# A minibinder interface on a Bacteroidota/Chlorobiota N-acetyltransferase

The starting design is a 74-residue minibinder that lays its first helix across several strands and neighbouring loops of the target, an N-acetyltransferase from the Bacteroidota/Chlorobiota group. All structures and effects described here are predictions from a structural model, plausible but not verified by experiment.

Target sequence: MANPPPFDVEIDKLTRSIENAISGDSFKTQTLELTTNDLKRLKKSEWLFDWKSEVKQVDKTVYKLVILENTSIIQGLISLQDRGDHIFMALIESSKFNRGAEKVYLGVPGNLVAFACKLSFDKGYGGYVSFESKTKLKEHYQKSLGAHVLFGNVMALDTKAAHKLIHQYFPEN

Starting binder sequence: MKLEELGDLGVKITYQLRKSGLDKSADGVIEFIKKNPDIEISDELYEKIVDLIKEMYKNPETFLEKFIKLIESN

Predicted starting complex, target first:
């Protein structure tokens, strides 16, 4: 399939970084471009989407979220596309151990979205970010991210919403 | 409002052009806006831009030319 499915990820509680779901301990993270070595290590049993195919797309860059103290474990992935005037979030996925009722860490999807907003500011696009949502999740993204509907299932984060997310996840800036 | 302030309309235009396989047209819209950021968009012109976007769903190949002509004629 040429296009990935619409966003169907749950945005759990917004956190300062990511938090252990049991202890509440917070861990500093960084977001890095996915490497060819990372691709070799991606297990089909842990990732729903075909990230090897996604990395091959010409105008997309895949980023990984990692904990600073343990950079060998990928917490989540996002595919971003520079549209020349904003950033488009093409695909997002938390690792298997960060999904569902038994998730290890909270805040993974929100951290990745905040990174997309940061990239948009860095590029001079005013923090503007867009993505496609499943119909039933539009209200969820409006409440959790401050996103608004542009048309159909396409949603966007404007400057105010993006700024709020950046302050949540990158407060030293 | 100024042309560079289109915001959501700009995203709608470029998103639809790229979805139609017309990346060069989408790039052209972005380039035109960046070269002419201070052009004033009256309420009347804004409504004409909205109407042109509606036509884009039927005839996306001609959107860039029509967009430039519409704005330059004001």
């Amino acid at each position: 399939m040429a296009n990935p499915p619409p966003f169907d990820v749950e945005i759990d509680k917004l956190t300062r970084s990511i938090e252990n779901a049991i202890s509440g301990d917070s861990f500093k993270t960084q977001t890095l471009e996915l490497t060819t070595n990372d691709l070799k290590r991606l297990k089909k049993s842990e990732w729903l989407f075909d990230w090897k195919s996604e990395v091959k797309q010409v105008d997309k860059t895949v980023y990984k979220l990692v904990i600073l103290e343990n950079t060998s474990i990928i917490q989540g992935l996002i595919s971003l596309q520079d549209r020349g005037d904003h950033i488009f979030m093409a695909l997002i996925e938390s690792s298997k151990f960060n999904r569902g009722a038994e998730k290890v860490y909270l805040g993974v999807p929100g951290n990745l979205v905040a990174f997309a907003c940061k990239l948009s500011f860095d590029k001079g696009y005013g923090g503007y970010v867009s993505f496609e949502s499943k119909t039933k999740l539009k209200e969820h993204y409006q409440k959790s991210l401050g996103a608004h509907v542009l048309f159909g299932n396409v949603m966007a984060l404007d400057t105010k919403a993006a700024h709020k997310l950046i302050h949540q996840y990158f407060p030293e800036n | 409002m100024k042309l560079e302030e289109l915001g959501d309309l700009g995203v709608k235009i470029t998103y639809q052009l790229r979805k139609s396989g017309l990346d060069k047209s989408a790039d052209g819209v972005i380039e035109f806006i960046k070269k002419n950021p201070d052009i004033e968009i009256s309420d009347e012109l804004y409504e004409k831009i909205v109407d042109l976007i509606k036509e884009m769903y039927k005839n996306p190949e001609t959107f860039l030319e029509k967009f430039i002509k519409l704005i330059e004629s004001n």

In binder helix 1, D8, V11, K12, Y15 and Q16 cover a largely aromatic and hydrophobic target surface that includes H86, F88, Y128, H148, L150, F151 and V154. Binder R18, together with I30 and K34 from helix 2, meets the target loop containing R83, G84 and D85.

Each candidate makes a replacement in the parent sequence, meaning the best design so far, and is compared with it.

## The contact face of helices 1 and 2

The first candidate, K12E, replaces a lysine that lies against target L150 and F151 and hydrogen-bonds to the L150 backbone. Predicted binding after K12E is weaker, so the parent sequence stands. The model cannot place this variant reliably. Glutamate probably suits the site poorly because it is shorter and cannot donate lysine's hydrogen bond.

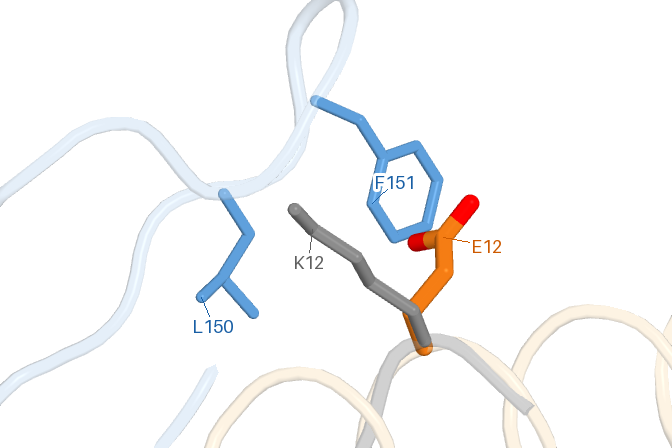
K12E is overlaid on the parent pose near target L150 and F151, with the old side chain gray, the new one orange and target residues blue. Throughout, dashed lines are the polar contacts of just the one model drawn; only those that persist from model to model count as bonds in the text.

V11E changes the valine nestled among target H86, Y128 and L150. The model classifies this mutant as affinity-reducing, and valine stays. No dependable pose emerges, but a likely cause is the cost of stripping water from a larger, charged side chain in a mostly nonpolar site.

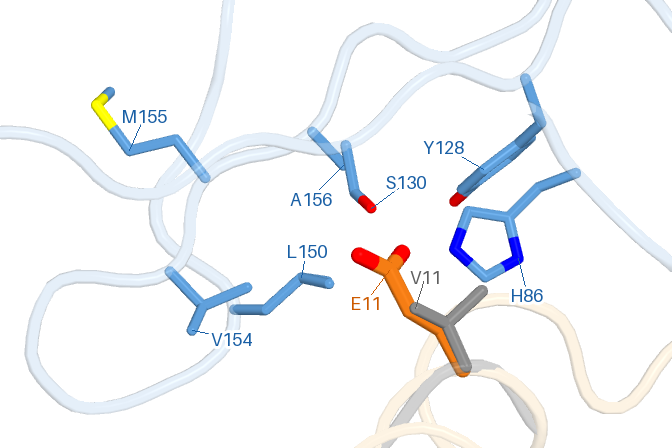
V11E is overlaid on the parent pose, with target residues including H86, Y128 and L150.

In helix 2, K34P removes a lysine that hydrogen-bonds to the backbone of target G84. Once K34P is made, the predicted interaction is undermined, and the candidate is dropped. Its placement is uncertain. Proline lacks a backbone amide hydrogen and may distort the helix, so the lost contact need not be the cause.

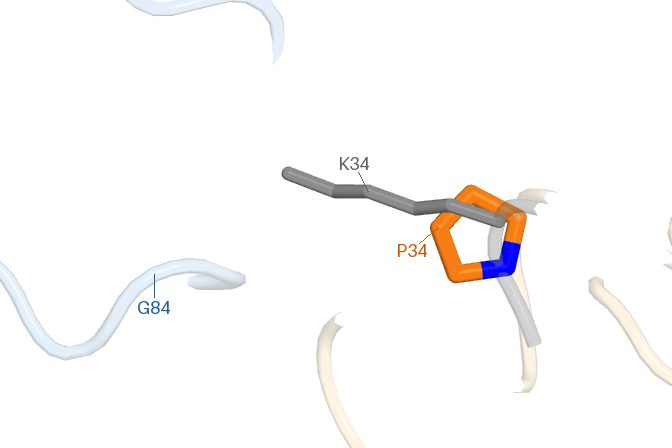
K34P is overlaid on the parent pose beside target G84.

Binder Y15 rests against target F88, E132, F151 and V154 and hydrogen-bonds to E132. The binder is changed by Y15R, and what follows for modelled binding is impairment. Tyrosine is kept. The new contacts cannot be read with confidence, but flexible, charged arginine presumably covers this hydrophobic patch less well than an aromatic ring.

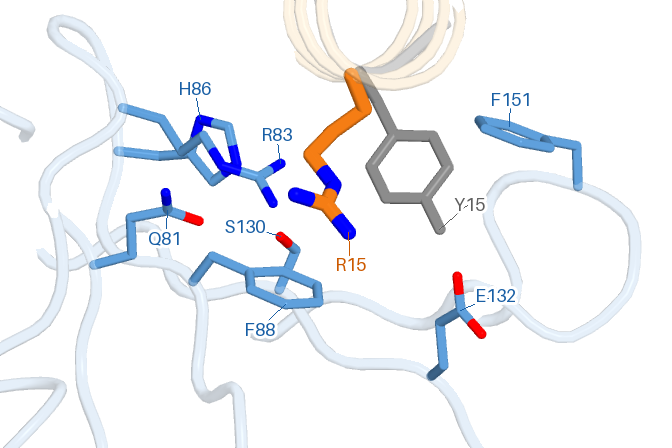
Y15R is overlaid on the parent pose, with target residues including F88, E132 and F151.

I30Q replaces the helix 2 isoleucine that leans on target G84 and D85. Binding after I30Q is expected to be weaker, and isoleucine remains. The model settles on no clear arrangement. Polar glutamine may offer the loop a poorer resting surface or disturb the binder's own packing.

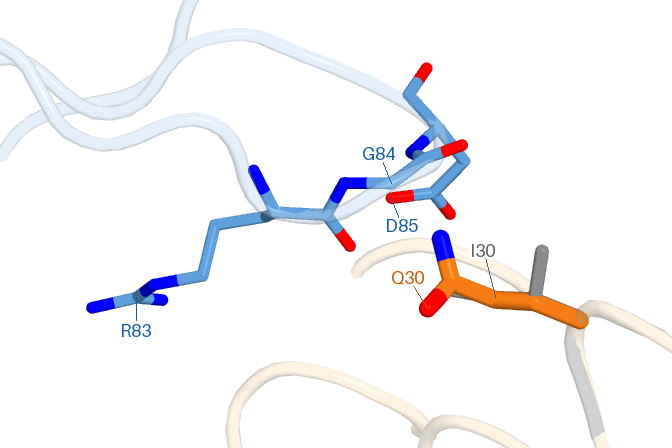
I30Q is overlaid on the parent pose near target R83, G84 and D85.

R18W replaces an arginine that touches target R83 and hydrogen-bonds to its backbone, bringing like charges close together. This mutant is predicted to be affinity-reducing and is set aside. Its pose is unresolved. Losing the backbone bond or accommodating a bulky ring may outweigh any relief from repulsion.

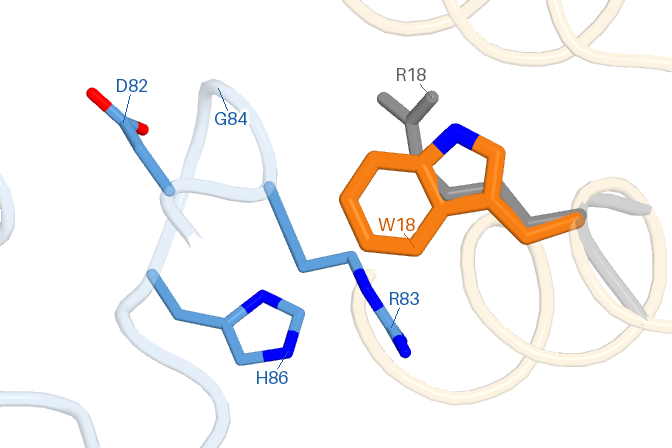
R18W is overlaid on the parent pose near target D82, R83, G84 and H86.

## The N-terminal loop and the start of helix 1

E4G changes a binder loop glutamate that has no consistent contact with the target. Once E4G is made, the computed interaction is greatly strengthened, and this candidate becomes the parent sequence.

The glycine makes no lasting contact either, but the interface shifts. Binder D8 gains a backbone hydrogen bond to target Y128, and binder T14 now touches and hydrogen-bonds to target D85. Meanwhile, binder K12, Y15 and K34 lose their hydrogen bonds to target L150, E132 and G84, respectively. Added flexibility or the removal of a charge may let helix 1 settle differently, though the contacts alone do not explain so large a gain.

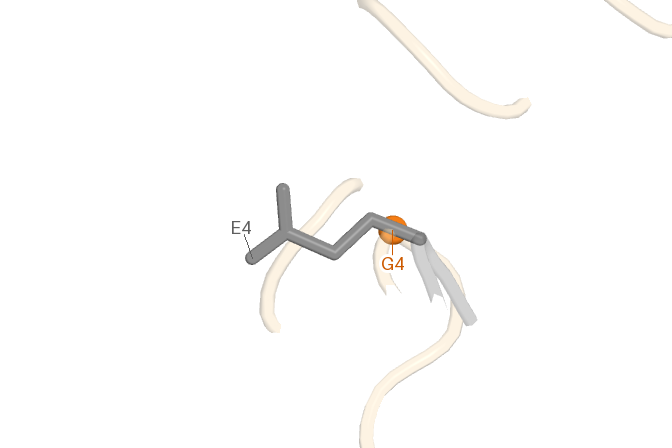
E4G is shown close up, with no target residue near enough to draw.

G10R puts arginine at a helix 1 glycine that only grazes target D85. What follows for predicted binding is enhancement, and G10R joins E4G in the parent sequence. The arginine lies along target D85, forming a salt bridge with it and a hydrogen bond to its backbone, while binder Q16 loses contact with target F151. Charge pairing probably helps, and replacing glycine may also steady the helix.

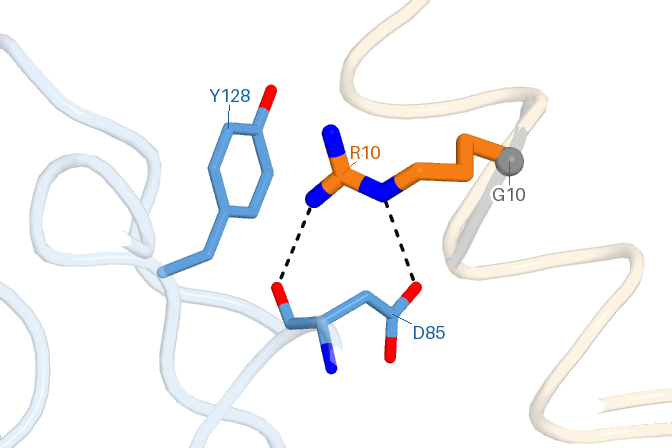
G10R is shown with target D85 and Y128.

R10E reverses the charge of the arginine now paired with target D85. Modelled binding after R10E is weaker, so arginine stays. The salt bridge and backbone bond disappear, and glutamate sits near the negatively charged aspartate. Trading attraction for repulsion is the likely penalty.

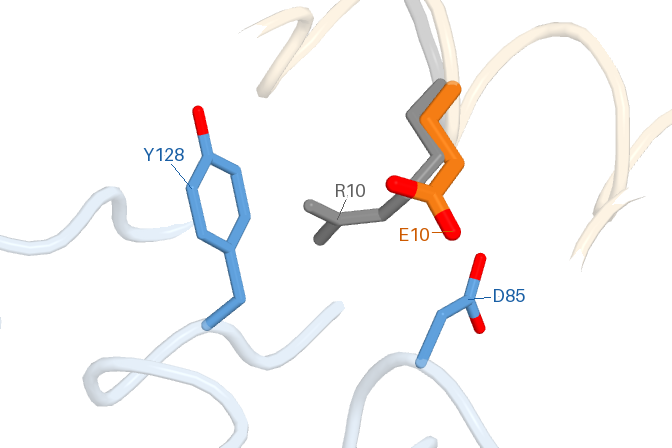
R10E is shown with target D85 and Y128.

D8R replaces an aspartate that hydrogen-bonds to target Y128 and H148 and touches H148 and L150. The model classifies this mutant as affinity-enhancing, making E4G+D8R+G10R the parent sequence. Arginine gives up the bonds to target Y128 but keeps the H148 and L150 interactions and reaches target D158 to form a salt bridge. Further along the helix, binder Q16 and K19 pick up contact with target F151. The gain plausibly comes from matching another acidic loop residue with a long, positive side chain.

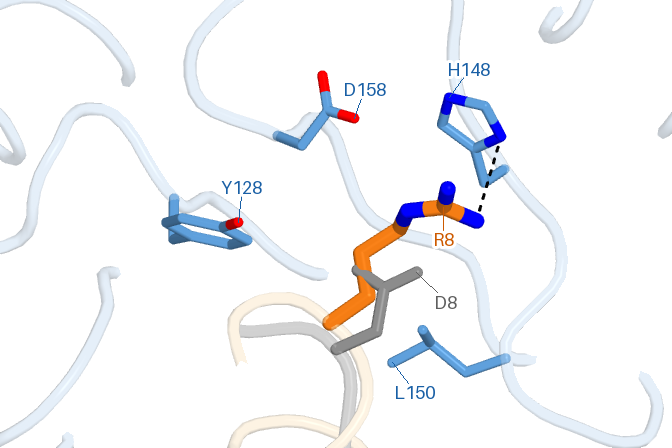
D8R is shown with target Y128, H148, L150 and D158.

## The central turns of helix 1

V11Q puts a neutral amide in place of the valine contacting target H86, Y128 and L150. Once V11Q is made, the predicted interaction is severely undermined, and valine is retained. Glutamine keeps those neighbours and adds a hydrogen bond to the backbone of target V129. However, binder R8 loses its hydrogen bond to target H148 and its contact with L150, while the charges of binder R18 and target R83 move apart. The longer, polar side chain seems to unsettle the helix at a cost the new bond cannot repay.

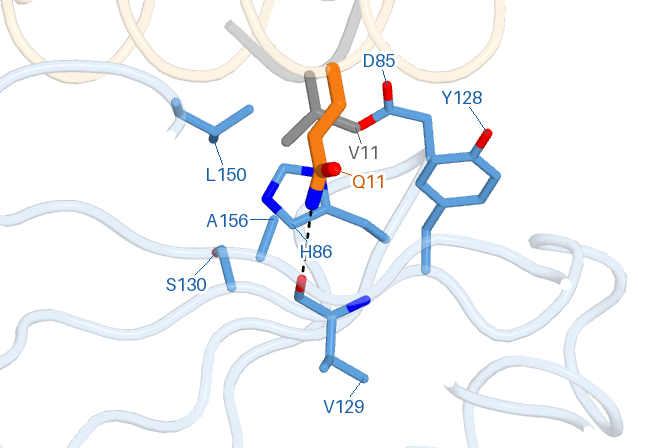
V11Q is shown with target residues including H86, Y128, V129 and L150.

Binder T14 touches and hydrogen-bonds to target D85. The binder is changed by T14H, and a large impairment of computed binding follows, leaving the parent sequence in place. Histidine contacts target R83 and D85 but bonds to the R83 backbone instead of D85. Binder R18 loses its own bond to that backbone, although binder Y15 regains its bond to target E132. The ring may crowd the loop and displace more useful interactions.

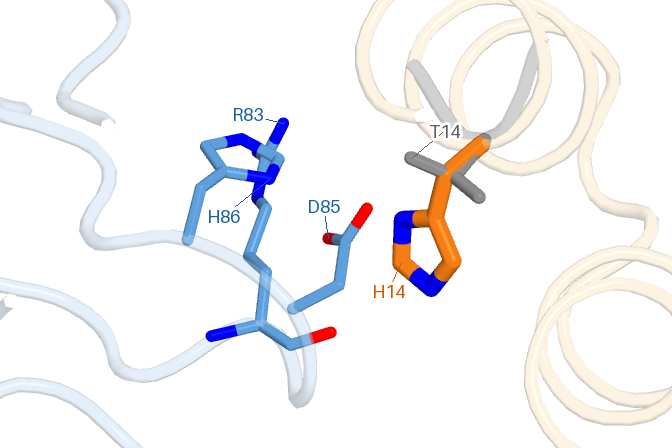
T14H is shown with target R83, D85 and H86.

T14Y exchanges the same threonine, the partner of target D85, for tyrosine. Binding after T14Y is predicted to be much weaker, and threonine again stays. The model gives no trustworthy placement, but the result is consistent with limited room beside the loop.

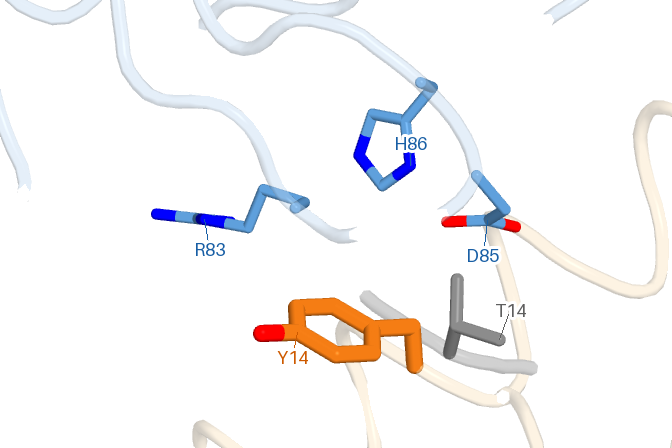
T14Y is shown with target R83, D85 and H86.

R10A trims the arginine salt-bridged to target D85 down to a methyl side chain. This mutant is modelled as strongly affinity-reducing and is not kept. Its position on the target is uncertain. Alanine cannot pair with the aspartate, which probably contributes, but this may not be the whole cause, since earlier designs hold a pose with glycine here.

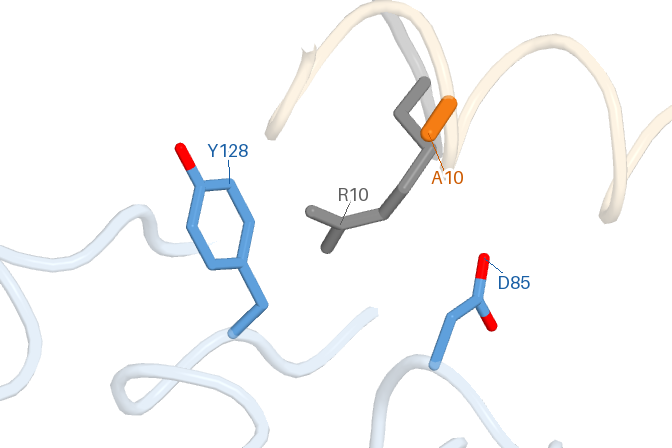
R10A is shown with target D85 and Y128.

V11L substitutes leucine for the valine seated among target H86, Y128 and L150. Once V11L is made, the interaction is expected to be undermined, so the parent sequence stands. Leucine touches the same residues, but binder R8 loses contact with target L150, and binder K12 and K19 lose theirs with target F151. Taken with glutamate and glutamine, this suggests that the site needs valine's compact shape as well as its hydrophobicity.

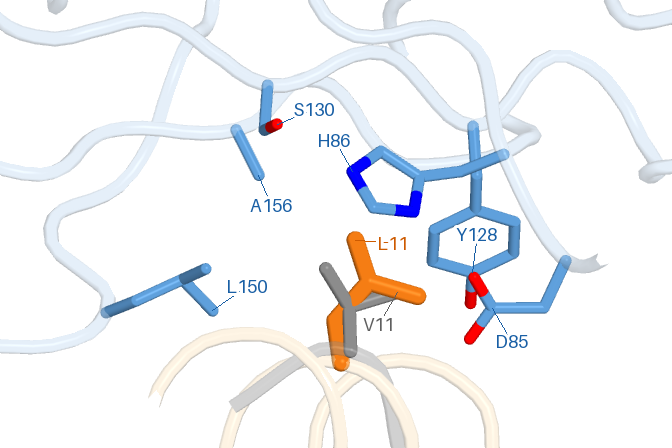
V11L is shown with target residues including H86, Y128 and L150.

T14N places an amide where threonine touches and hydrogen-bonds to target D85. What follows for predicted binding is impairment, and the replacement is dropped. Asparagine keeps the D85 interactions, touches target H86 and bonds to the backbone of target R83. Binder R8 gains contact with target Y128 and binder R10 bonds to the backbone of target Y125, but binder V11 loses contact with target L150. As with the rings, a poorer fit than threonine's is a plausible cause, and the extra hydrogen bonds apparently do not compensate.

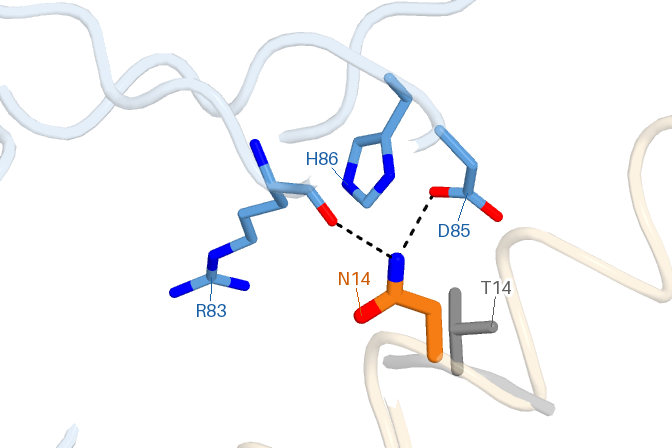
T14N is shown with target R83, D85 and H86.

Q16I replaces a glutamine that rests against target F151. Computed binding after Q16I is about the same, and the parent sequence keeps glutamine. Isoleucine touches the same ring, suggesting that this contact gains little from a more hydrophobic side chain.

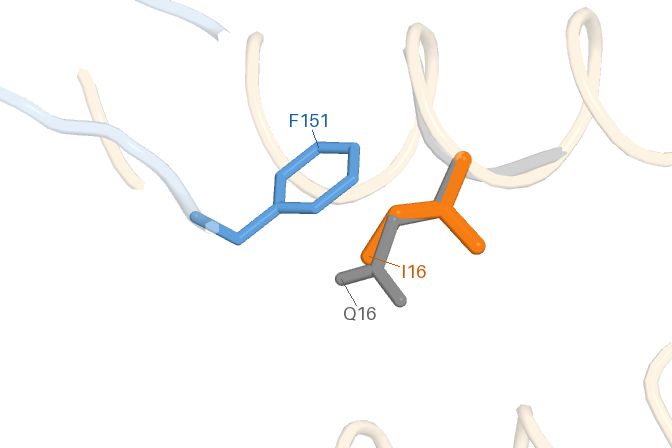
Q16I is shown with target F151.

## The whole interface

The best design overall is E4G+D8R+G10R. It has a confidently modelled interface and is predicted to bind far better than the starting design.

Final binder sequence: MKLGELGRLRVKITYQLRKSGLDKSADGVIEFIKKNPDIEISDELYEKIVDLIKEMYKNPETFLEKFIKLIESN

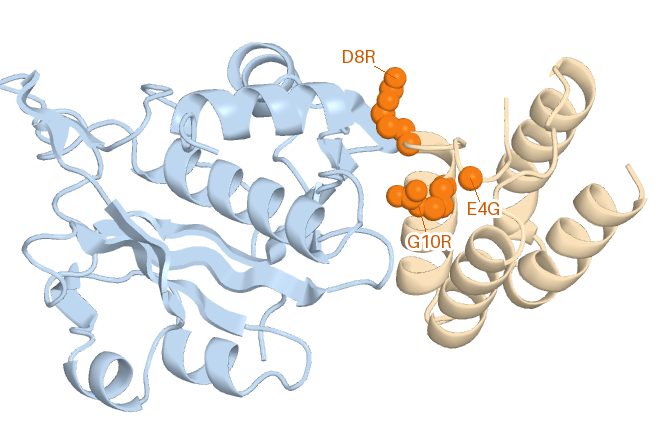
The final complex is shown with the target pale blue, the binder pale orange and the side chains that differ from the start as orange spheres.

The predictions favor a helix with a closely fitted hydrophobic centre and positive charges facing the target's acidic loop residues. Compact binder V11 suits the site formed by target H86, Y128 and L150, while aromatic binder Y15 covers target F88, F151 and V154. Arginines at binder positions 8 and 10 pair with target D158 and D85, respectively, and a small threonine at position 14 also bonds to D85. Glycine is favored over glutamate at position 4, even without direct contact.

Around this centre, the predictions support keeping binder K12 beside target L150 and F151, binder R18 beside target R83, and binder I30 against target G84 and D85. Position 16 accepts glutamine or isoleucine. Replacements to avoid, according to the model, are glutamate at positions 10 to 12, alanine at 10, larger side chains at 11 or 14, arginine at 15, tryptophan at 18, glutamine at 30 and proline at 34. At positions 11 and 14, preserving the fit appears to matter more than adding hydrogen bonds.